# Substitutions in a minibinder against bacterial gamma-glutamylcyclotransferase

The target was a bacterial gamma-glutamylcyclotransferase.

Target sequence: MKGRVMLYGAYGANLNKESMKIRCPDAKPMISFHLKGYRLVFNSVADIVKDPKGTVPIVLWKITKKCEKALDRFEGYPFLYNKIRVQLDIPGAKGKIMLYVMRRKGIAIPPISYFKTIEEGYDDFGLDKTYLYSAKAKASEYQELNLNLARKVGS

Starting minibinder: MKELFEVFRFGYSVMLESVKDDPEELEKFLKEWIEFMKKAKKADNDDDLDEILHEYLQLMLKYAPKRFFN

Predicted starting complex, target first:
Amino acid sequence: MKGRVMLYGAYGANLNKESMKIRCPDAKPMISFHLKGYRLVFNSVADIVKDPKGTVPIVLWKITKKCEKALDRFEGYPFLYNKIRVQLDIPGAKGKIMLYVMRRKGIAIPPISYFKTIEEGYDDFGLDKTYLYSAKAKASEYQELNLNLARKVGS
Amino acid sequence: MKELFEVFRFGYSVMLESVKDDPEELEKFLKEWIEFMKKAKKADNDDDLDEILHEYLQLMLKYAPKRFFN
């Protein structure tokens, strides 16, 4: 039976309304909130990792089974991204939500045009971009540390 | 393995659609895709698969950066 509504929590490029309209035309945005216990990171693409002191801006999308199948293709599921389910009990959303997370963890600077897509998504929903810029800054910091280590080994 | 190559086939179609009207980008993409697929067909352990998935990710970000990924 295909009639069950599914809740999907987006935190990266799927915040972008234009992108989601292309990928999942039947998807409907619901609310935004902060998911506690996680931190936004970049591993070339957006990911979240557990962090007891962290929060991540999330937009909930109401999606169909058709939408989920389409998203799975765009996310390279289950090989690039996998899924987690988180129980919510907040105003406007109660139940399990699905989020995509990367199978392999790491930190790497996102490509410029991909990052701009997420930036636009933050604008679409009025989200606090300090979370986004902080994650990018940490990826840059990580790259700089690795370059310094490589110079010491190479010299 | 069958499911992985279906993921690759889907990515190919999206990337092709993104570059099809630019002959220089199309030629560059097709050459890179052919080499990628040669490597992907030879992958036979977890380390090879991780490398192939990383290369696939980079191709998607290069040729269809607004279409892919969470």
């Amino acid at each position: 039976m295909k009639g069950r509504v599914m809740l999907y929590g987006a935190y990266g490029a799927n915040l972008n309304k234009e992108s989601m309209k292309i990928r999942c035309p039947d998807a409907k945005p619901m609310i935004s909130f902060h998911l506690k216990g996680y931190r936004l990171v970049f591993n070339s693409v957006a990911d979240i990792v557990k962090d007891p002191k962290g929060t991540v801006p999330i937009v909930l999308w109401k999606i169909t089974k058709k939408c989920e199948k389409a998203l799975d293709r765009f996310e390279g599921y289950p090989f690039l991204y996998n899924k987690i389910r988180v129980q919510l009990d907040i105003p406007g959303a109660k139940g399990k939500i699905m989020l995509y997370v990367m199978r392999r963890k790491g930190i790497a600077i996102p490509p410029i045009s991909y990052f701009k897509t997420i930036e636009e998504g933050y604008d679409d929903f009025g989200l606090d971009k300090t979370y986004l810029y902080s994650a990018k800054a940490k990826a840059s910091e990580y790259q700089e540390l690795n370059l310094n280590l490589a110079r010491k080994v190479g010299s | 393995m069958k499911e992985l190559f279906e993921v690759f086939r889907f990515g190919y179609s999206v990337m092709l659609e993104s570059v099809k009207d630019d002959p220089e980008e199309l030629e560059k993409f097709l050459k890179e895709w052919i080499e990628f697929m040669k490597k992907a067909k030879k992958a036979d352990n977890d380390d090879d698969l991780d490398e192939i998935l990383h290369e696939y990710l980079q191709l998607m970000l290069k040729y269809a950066p607004k279409r892919f990924f969470n």

All structures and binding changes here were computed by a predictive model, not measured.

## p.Leu53Met, p.Leu61Ile and p.Asn70Lys

The binder substitutions p.Leu53Met, p.Leu61Ile and p.Asn70Lys were evaluated together against the starting design, and the predicted effect on binding was strongly unfavorable. Originally, binder Leu53 lay against target Phe79 and Leu80, and Leu61 against target Val45, Pro111 and Tyr114. The binder's C-terminal Asn70 hydrogen-bonded to target Tyr8 and Tyr11.

The variant could not be placed reliably on the target. A long, charged lysine may have suited that tyrosine-lined site poorly, but no substitution could be blamed individually. The starting design remained the template, meaning the best design so far, from which each new variant was made.

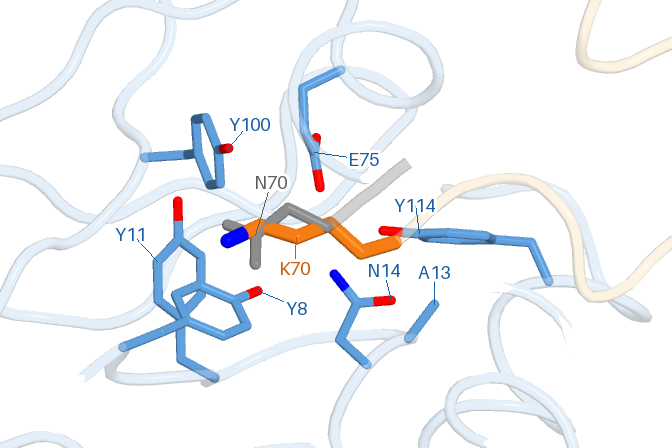
Binder p.Asn70Lys, with the old side chain in gray, the new one in orange, and target residues including Tyr8, Tyr11 and Glu75 in blue. The close-ups each come from a single predicted structure, whose polar contacts are dashed; the description keeps to bonds found in a majority of the models.

## p.Phe10Gln

All told, the p.Phe10Gln variant was predicted to bind more weakly than the template. In the binder's first helix, Phe10 had rested against target Arg73 and Phe74, whereas glutamine reached only Arg73. Binder Phe69 also gave up packing against target Glu75, Leu80 and Tyr81 while picking up Tyr114. Losing the aromatic pairing probably loosened the fit, and Phe10 was retained.

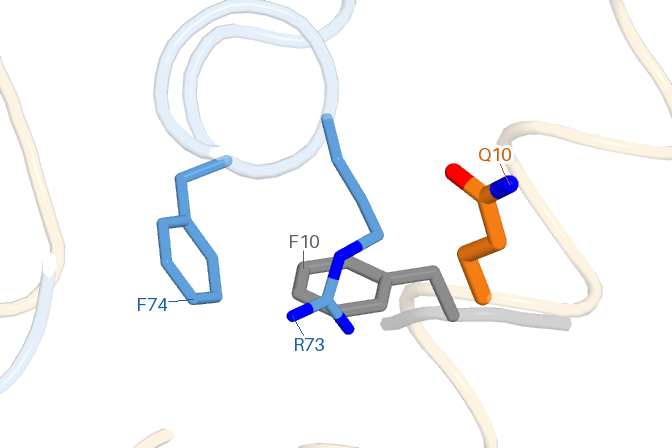
Binder p.Phe10Gln beside target Arg73 and Phe74.

## p.Phe68Glu and p.Phe69Asn

In silico, affinity declined sharply relative to the template with p.Phe68Glu and p.Phe69Asn. Both positions were in the binder's C-terminal loop, where the Phe68 backbone had hydrogen-bonded to target Arg23 and Phe69 had nestled among target Val45, Glu75, Leu80 and Tyr81. With two polar replacements, no dependable binding arrangement emerged. The tail had plausibly lost a hydrophobic anchor, and the pair was discarded.

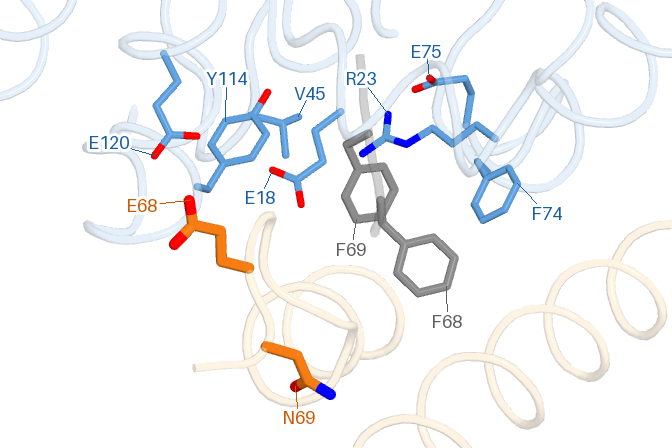
Binder p.Phe68Glu and p.Phe69Asn, overlaid on the template's pose, near target Arg23, Val45, Phe74 and Glu75.

## p.Phe68Met and p.Phe69Met

When p.Phe68Met and p.Phe69Met were evaluated for their effect on binding, the prediction was neutral. Binder Met68 kept the backbone hydrogen bond to target Arg23 and added packing against Tyr114. Met69 still touched target Glu75, Leu80 and Tyr81, though not Val45, while binder Asn70 lost its bond to target Tyr8.

Set beside the polar pair, this suggested that hydrophobic bulk mattered more here than aromaticity. The template stayed unchanged.

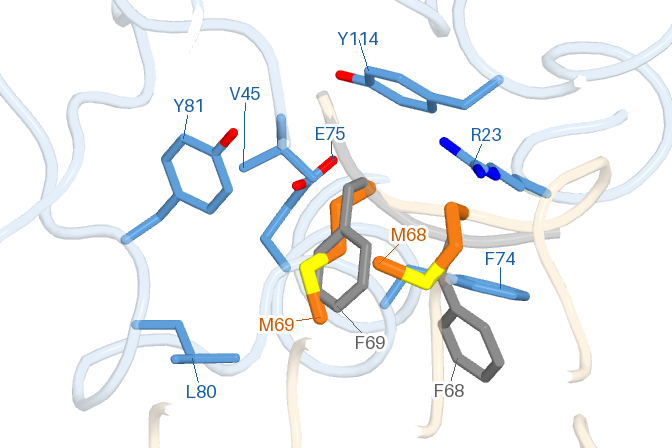
Binder p.Phe68Met and p.Phe69Met among target Arg23, Glu75, Leu80, Tyr81 and Tyr114.

## p.Leu53Phe and p.Leu57Gln

Overall, the variant carrying p.Leu53Phe and p.Leu57Gln was expected to bind more weakly. In the binder's third helix, Phe53 met target Phe79 and Leu80, just as leucine had. Gln57 stayed against target Val45, reached Leu80 and hydrogen-bonded to the Asn43 backbone.

However, binder Phe69 lost contact with target Leu80 and Tyr81. The altered helix may have crowded the tail off a surface they shared. Neither substitution was kept.

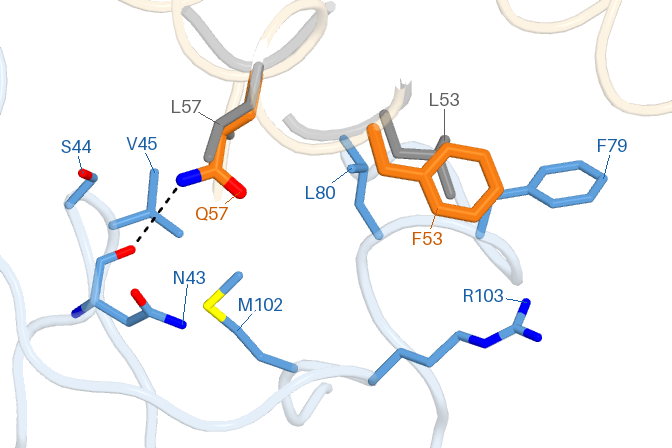
Binder p.Leu53Phe and p.Leu57Gln with target Asn43, Val45, Phe79 and Leu80.

## p.Leu4Met and p.Phe10Asp

Computed affinity fell below the template's with p.Leu4Met and p.Phe10Asp. Binder Met4 preserved leucine's contact with target Phe79. Asp10 formed a salt bridge with target Arg73 in place of the ring's packing against Arg73 and Phe74. As with glutamine, a polar side chain seemed a poor exchange for that ring, although Met4 could have contributed. Both were dropped.

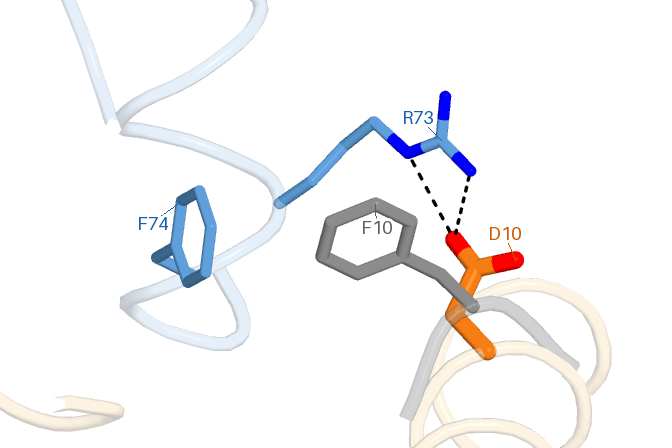
Binder p.Phe10Asp next to target Arg73 and Phe74.

## p.Lys66Arg

The p.Lys66Arg substitution was evaluated alone, and the predicted effect on binding was favorable. In the binder's tail, Lys66 had only grazed target Ser19, Arg23 and Thr117. Arginine formed a salt bridge with target Glu120, packed against and hydrogen-bonded to Thr117, and bonded to the Ser113 backbone. Its own backbone engaged target Arg23.

Since the charge was unchanged, the gain likely came from the guanidinium group, which can donate hydrogen bonds in several directions at once. This variant became the template.

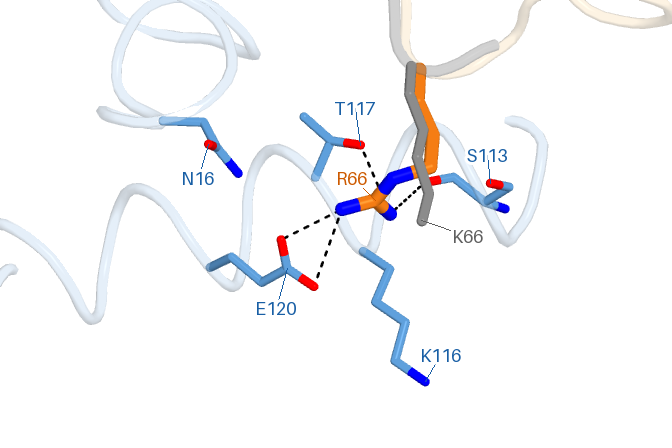
Binder p.Lys66Arg with target Ser113, Thr117 and Glu120.

## p.Leu4Tyr and p.Leu53Phe

Taken together, p.Leu4Tyr and p.Leu53Phe gave weaker predicted binding. Both new binder rings touched target Phe79, as the leucines had, and Phe53 also retained target Leu80. That target leucine lost contact with binder Tyr56 and gained binder Leu57. The extra bulk apparently reshuffled the packing without improving it, so both substitutions were left behind.

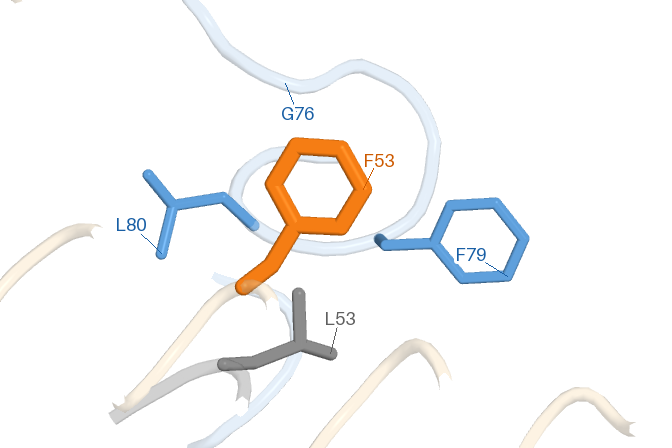
Binder p.Leu53Phe near target Gly76, Phe79 and Leu80.

## p.Phe10Tyr and p.Gln58Glu

Modelled affinity declined relative to the template with p.Phe10Tyr and p.Gln58Glu. Binder Tyr10 still lay against target Arg73 and Phe74, and position 58 only brushed target Ser44 before and after. These local contacts did not explain the decline.

In the binder's tail, Arg66 and Asn70 lost packing against target Thr117 and Tyr100, respectively, and Phe69 lost a backbone hydrogen bond to target Arg23. The pair was not adopted.

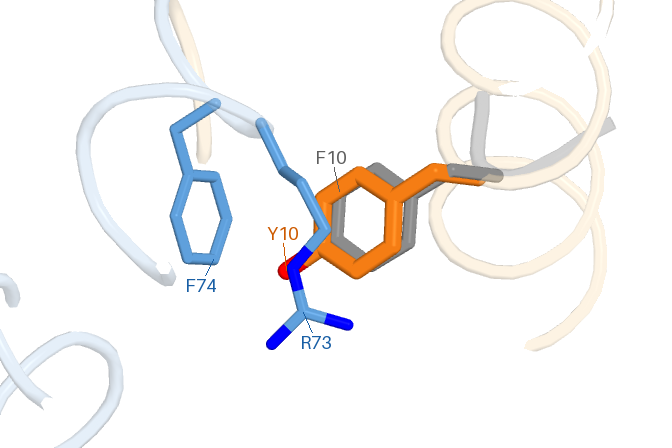
Binder p.Phe10Tyr alongside target Arg73 and Phe74.

## p.Phe68Tyr and p.Asn70Phe

The combination of p.Phe68Tyr and p.Asn70Phe was assessed for binding, and the computed call was neutral. Binder Tyr68 stayed against target Phe74. Phe70 gave up asparagine's hydrogen bonds to target Tyr8 and Tyr11 and settled against Val45, Glu75, Leu80 and Tyr81.

Binder Phe69, in turn, left target Val45 and Leu80 and met Tyr114. One ring seemed to have replaced another on the same patch, perhaps explaining the even result. The template was retained.

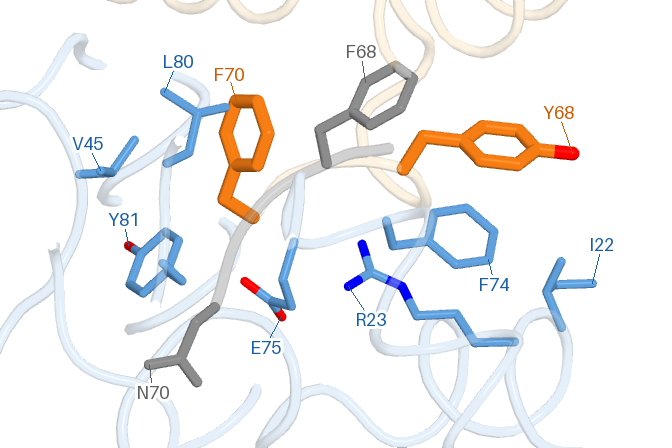
Binder p.Phe68Tyr and p.Asn70Phe among target Arg23, Val45, Phe74, Leu80 and Tyr81.

## p.Glu3Gln and p.Leu61Lys

All told, the variant with p.Glu3Gln and p.Leu61Lys was predicted to bind far more weakly. Binder Gln3 maintained the contact with target Phe79. Lys61 hydrogen-bonded to target Ser44 and still touched Pro111, but lost leucine's packing against Val45 and Tyr114. Binder Arg66 and Asn70 also lost some packing.

Putting a charge on a hydrophobic patch was the likelier cause, though it was not tested separately. Both substitutions were rejected.

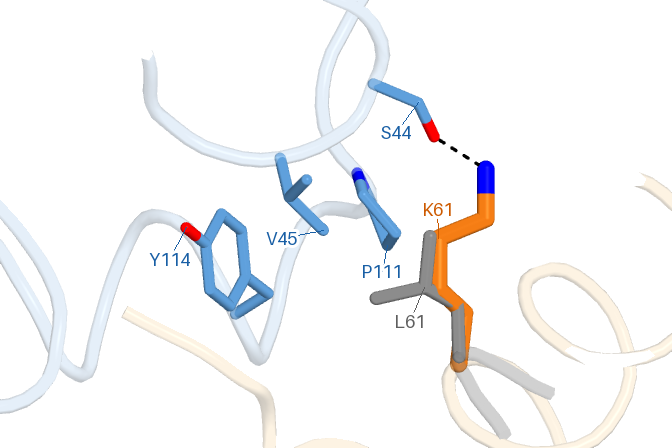
Binder p.Leu61Lys with target Ser44, Val45, Pro111 and Tyr114.

## p.Gln58Asn and p.Pro65Val

In silico, p.Gln58Asn with p.Pro65Val lowered affinity relative to the template. Binder Asn58 remained marginal to target Ser44, and Val65 touched target Ser113 as proline had. However, the binder shifted, and its Arg66 lost hold of target Thr117 and Glu120. Proline's restricted backbone may have helped aim the neighboring arginine. Neither change was carried forward.

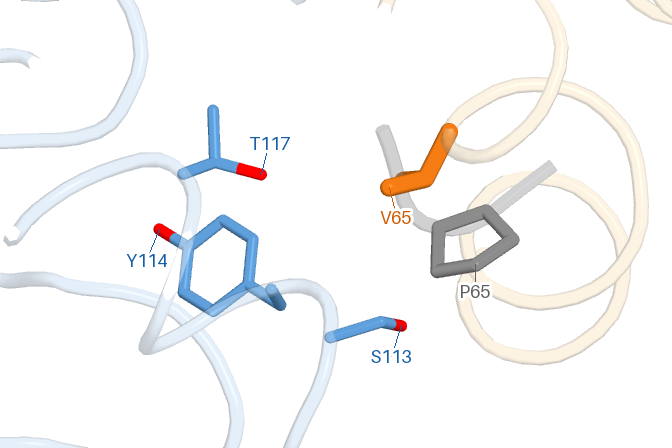
Binder p.Pro65Val near target Ser113, Tyr114 and Thr117.

## p.Arg66Ala

Evaluated on its own, p.Arg66Ala had an unfavorable predicted effect on binding. Alanine packed against target Ser113 and Tyr114 but could not replace the salt bridge to Glu120 or the hydrogen bond to Thr117. Binder Pro65 also slipped off target Ser113. This supported the value of arginine's polar network, and Arg66 stayed.

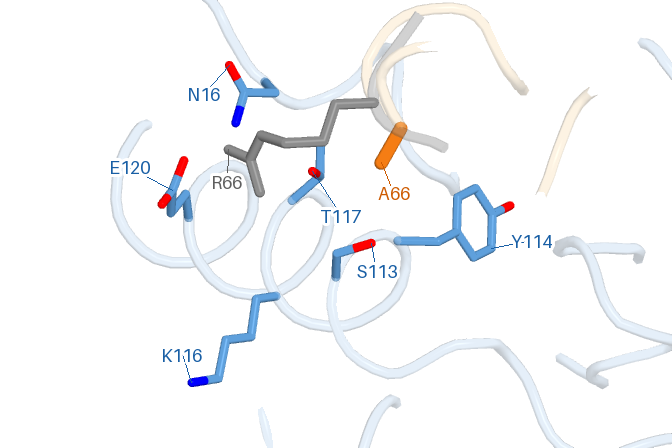
Binder p.Arg66Ala beside target Ser113, Tyr114, Thr117 and Glu120.

## p.Arg67Leu and p.Asn70Gln

On balance, the variant with p.Arg67Leu and p.Asn70Gln was predicted to bind more strongly. Binder Leu67 preserved the backbone hydrogen bond to target Arg23. Gln70 hydrogen-bonded to target Tyr8 and Asn14, where asparagine had used Tyr8 and Tyr11, and still packed against Tyr11 and Tyr81.

The longer amide may have fitted better, and removing a positive charge near target Arg23 may have eased repulsion. Their effects could not be separated, and both joined Arg66 in the template.

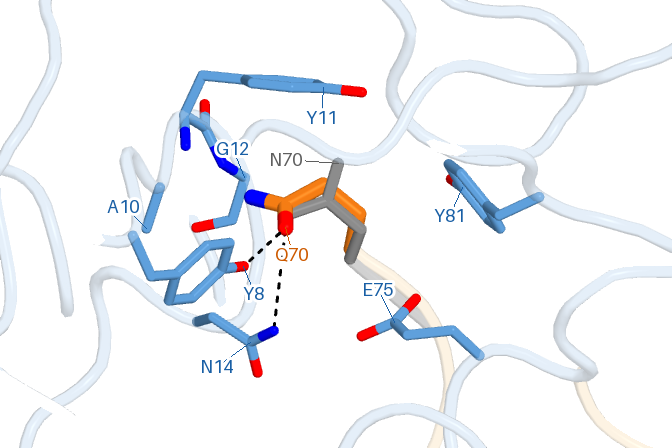
Binder p.Asn70Gln among target Tyr8, Tyr11, Asn14 and Tyr81.

## p.Phe68Ile

The computed affinity of the p.Phe68Ile variant was on par with the template's. Isoleucine leaned against target Phe74 as phenylalanine had, again suggesting that this binder position did not need a ring. With nothing gained, Phe68 remained.

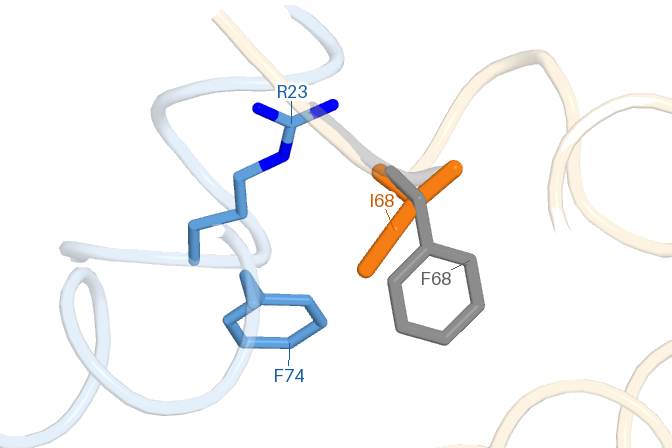
Binder p.Phe68Ile next to target Arg23 and Phe74.

## p.Leu4Phe and p.Leu67Val

The pair p.Leu4Phe and p.Leu67Val was evaluated for binding, and the prediction was strongly unfavorable. Binder Phe4 still contacted target Phe79, while Val67 kept the backbone bond to target Arg23 and even added packing against Phe74. The contacts did not account for so large a drop, and both leucines were retained.

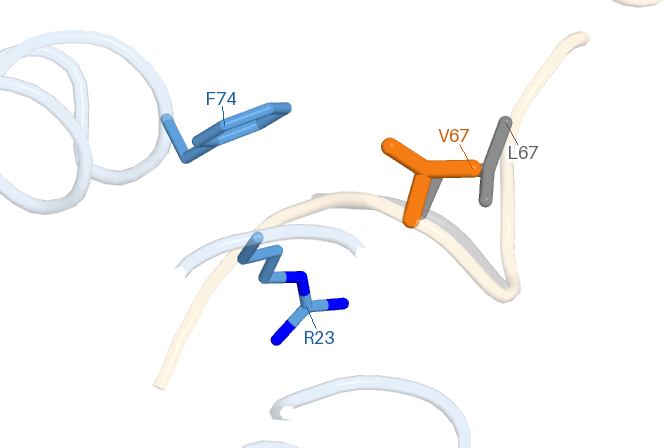
Binder p.Leu67Val with target Arg23 and Phe74.

## p.Val7Leu and p.His54Asp

Altogether, the variant with p.Val7Leu and p.His54Asp was expected to bind more strongly. In the binder's first helix, Val7 had touched target Phe79, whereas the longer leucine reached Arg73 and Gly76. In the third helix, His54 had lacked a stable partner, but aspartate formed a salt bridge with target Arg104, a residue that binder Asp50 had engaged in the starting design.

Better packing, better charge pairing or both could have been responsible. Both substitutions entered the template.

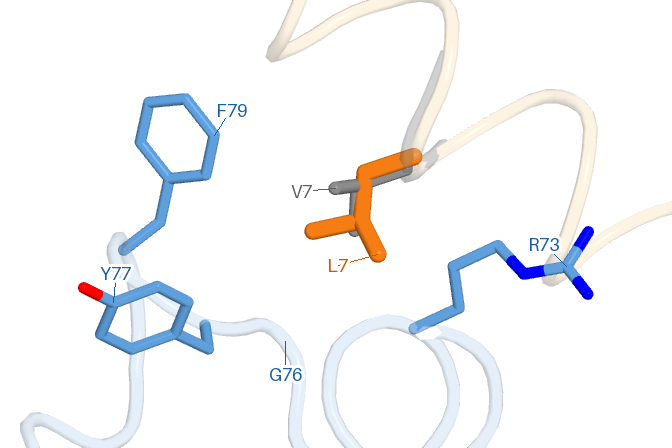
Binder p.Val7Leu near target Arg73, Gly76, Tyr77 and Phe79.

## p.Leu30Lys, p.Glu51Ala and p.Met60Ser

In silico, affinity improved over the template with p.Leu30Lys, p.Glu51Ala and p.Met60Ser. Position 30 was in the binder's second helix, and the others were in its third. None touched the target consistently before or after, so direct contacts offered no explanation, although an effect on the binder's own fold was possible. All three were kept.

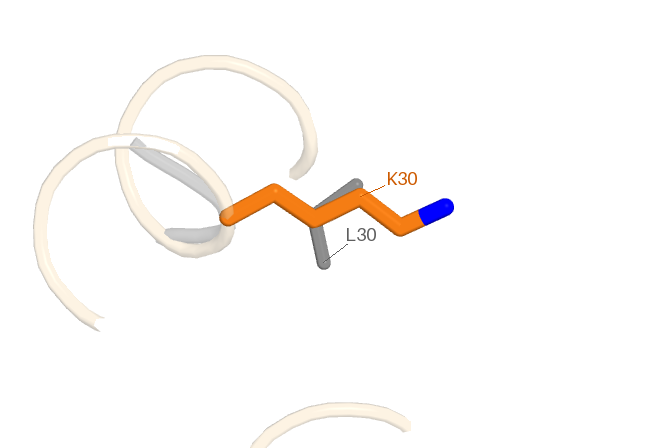
Binder p.Leu30Lys, with no target residue close enough to be drawn.

## The final design and what the target favored

That last variant was the best overall, with predicted binding far better than the starting design's and a confidently modelled interface. It carried p.Val7Leu, p.Leu30Lys, p.Glu51Ala, p.His54Asp, p.Met60Ser, p.Lys66Arg, p.Arg67Leu and p.Asn70Gln.

Final minibinder: MKELFELFRFGYSVMLESVKDDPEELEKFKKEWIEFMKKAKKADNDDDLDAILDEYLQLSLKYAPRLFFQ

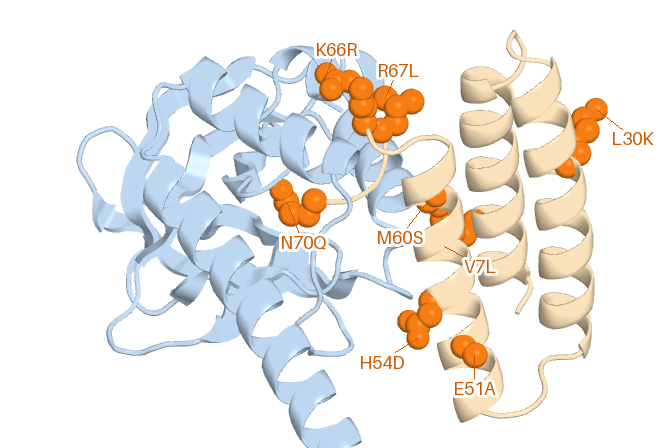
The final complex, with the target in pale blue, the binder in pale orange and side chains that differ from the start as orange spheres.

In the binder's tail, the predictions favored a hydrophobic stretch between two polar anchors. One was Arg66, preceded by Pro65, which engaged target Glu18, Thr117 and Glu120 in the final model and outperformed both lysine and alanine. The other was Gln70, among target Tyr8, Tyr11 and Tyr81. Between them, binder Leu67 met target Ile22, position 68 tolerated several bulky, largely nonpolar residues, and binder Phe69 covered target Val45, Leu80 and Tyr81.

Along the binder's helices, they favored Phe10 against target Arg73 and Phe74, with Leu7 alongside. Leucines at binder positions 4, 53, 57 and 61 suited the target surface formed by Phe79, Leu80, Val45, Pro111 and Tyr114, while aspartates at binder positions 50 and 54 paired with target Arg104.

The predictions disfavored polar replacements at binder position 10 and the loss of Arg66. On the less certain evidence of combined substitutions, they also argued against a polar pair at 68 and 69, lysine at 61 or 70, aromatic rings at 4 or 53, and valine at 65 or 67. Variants that gained a hydrogen bond or salt bridge while giving up hydrophobic packing generally fared worse.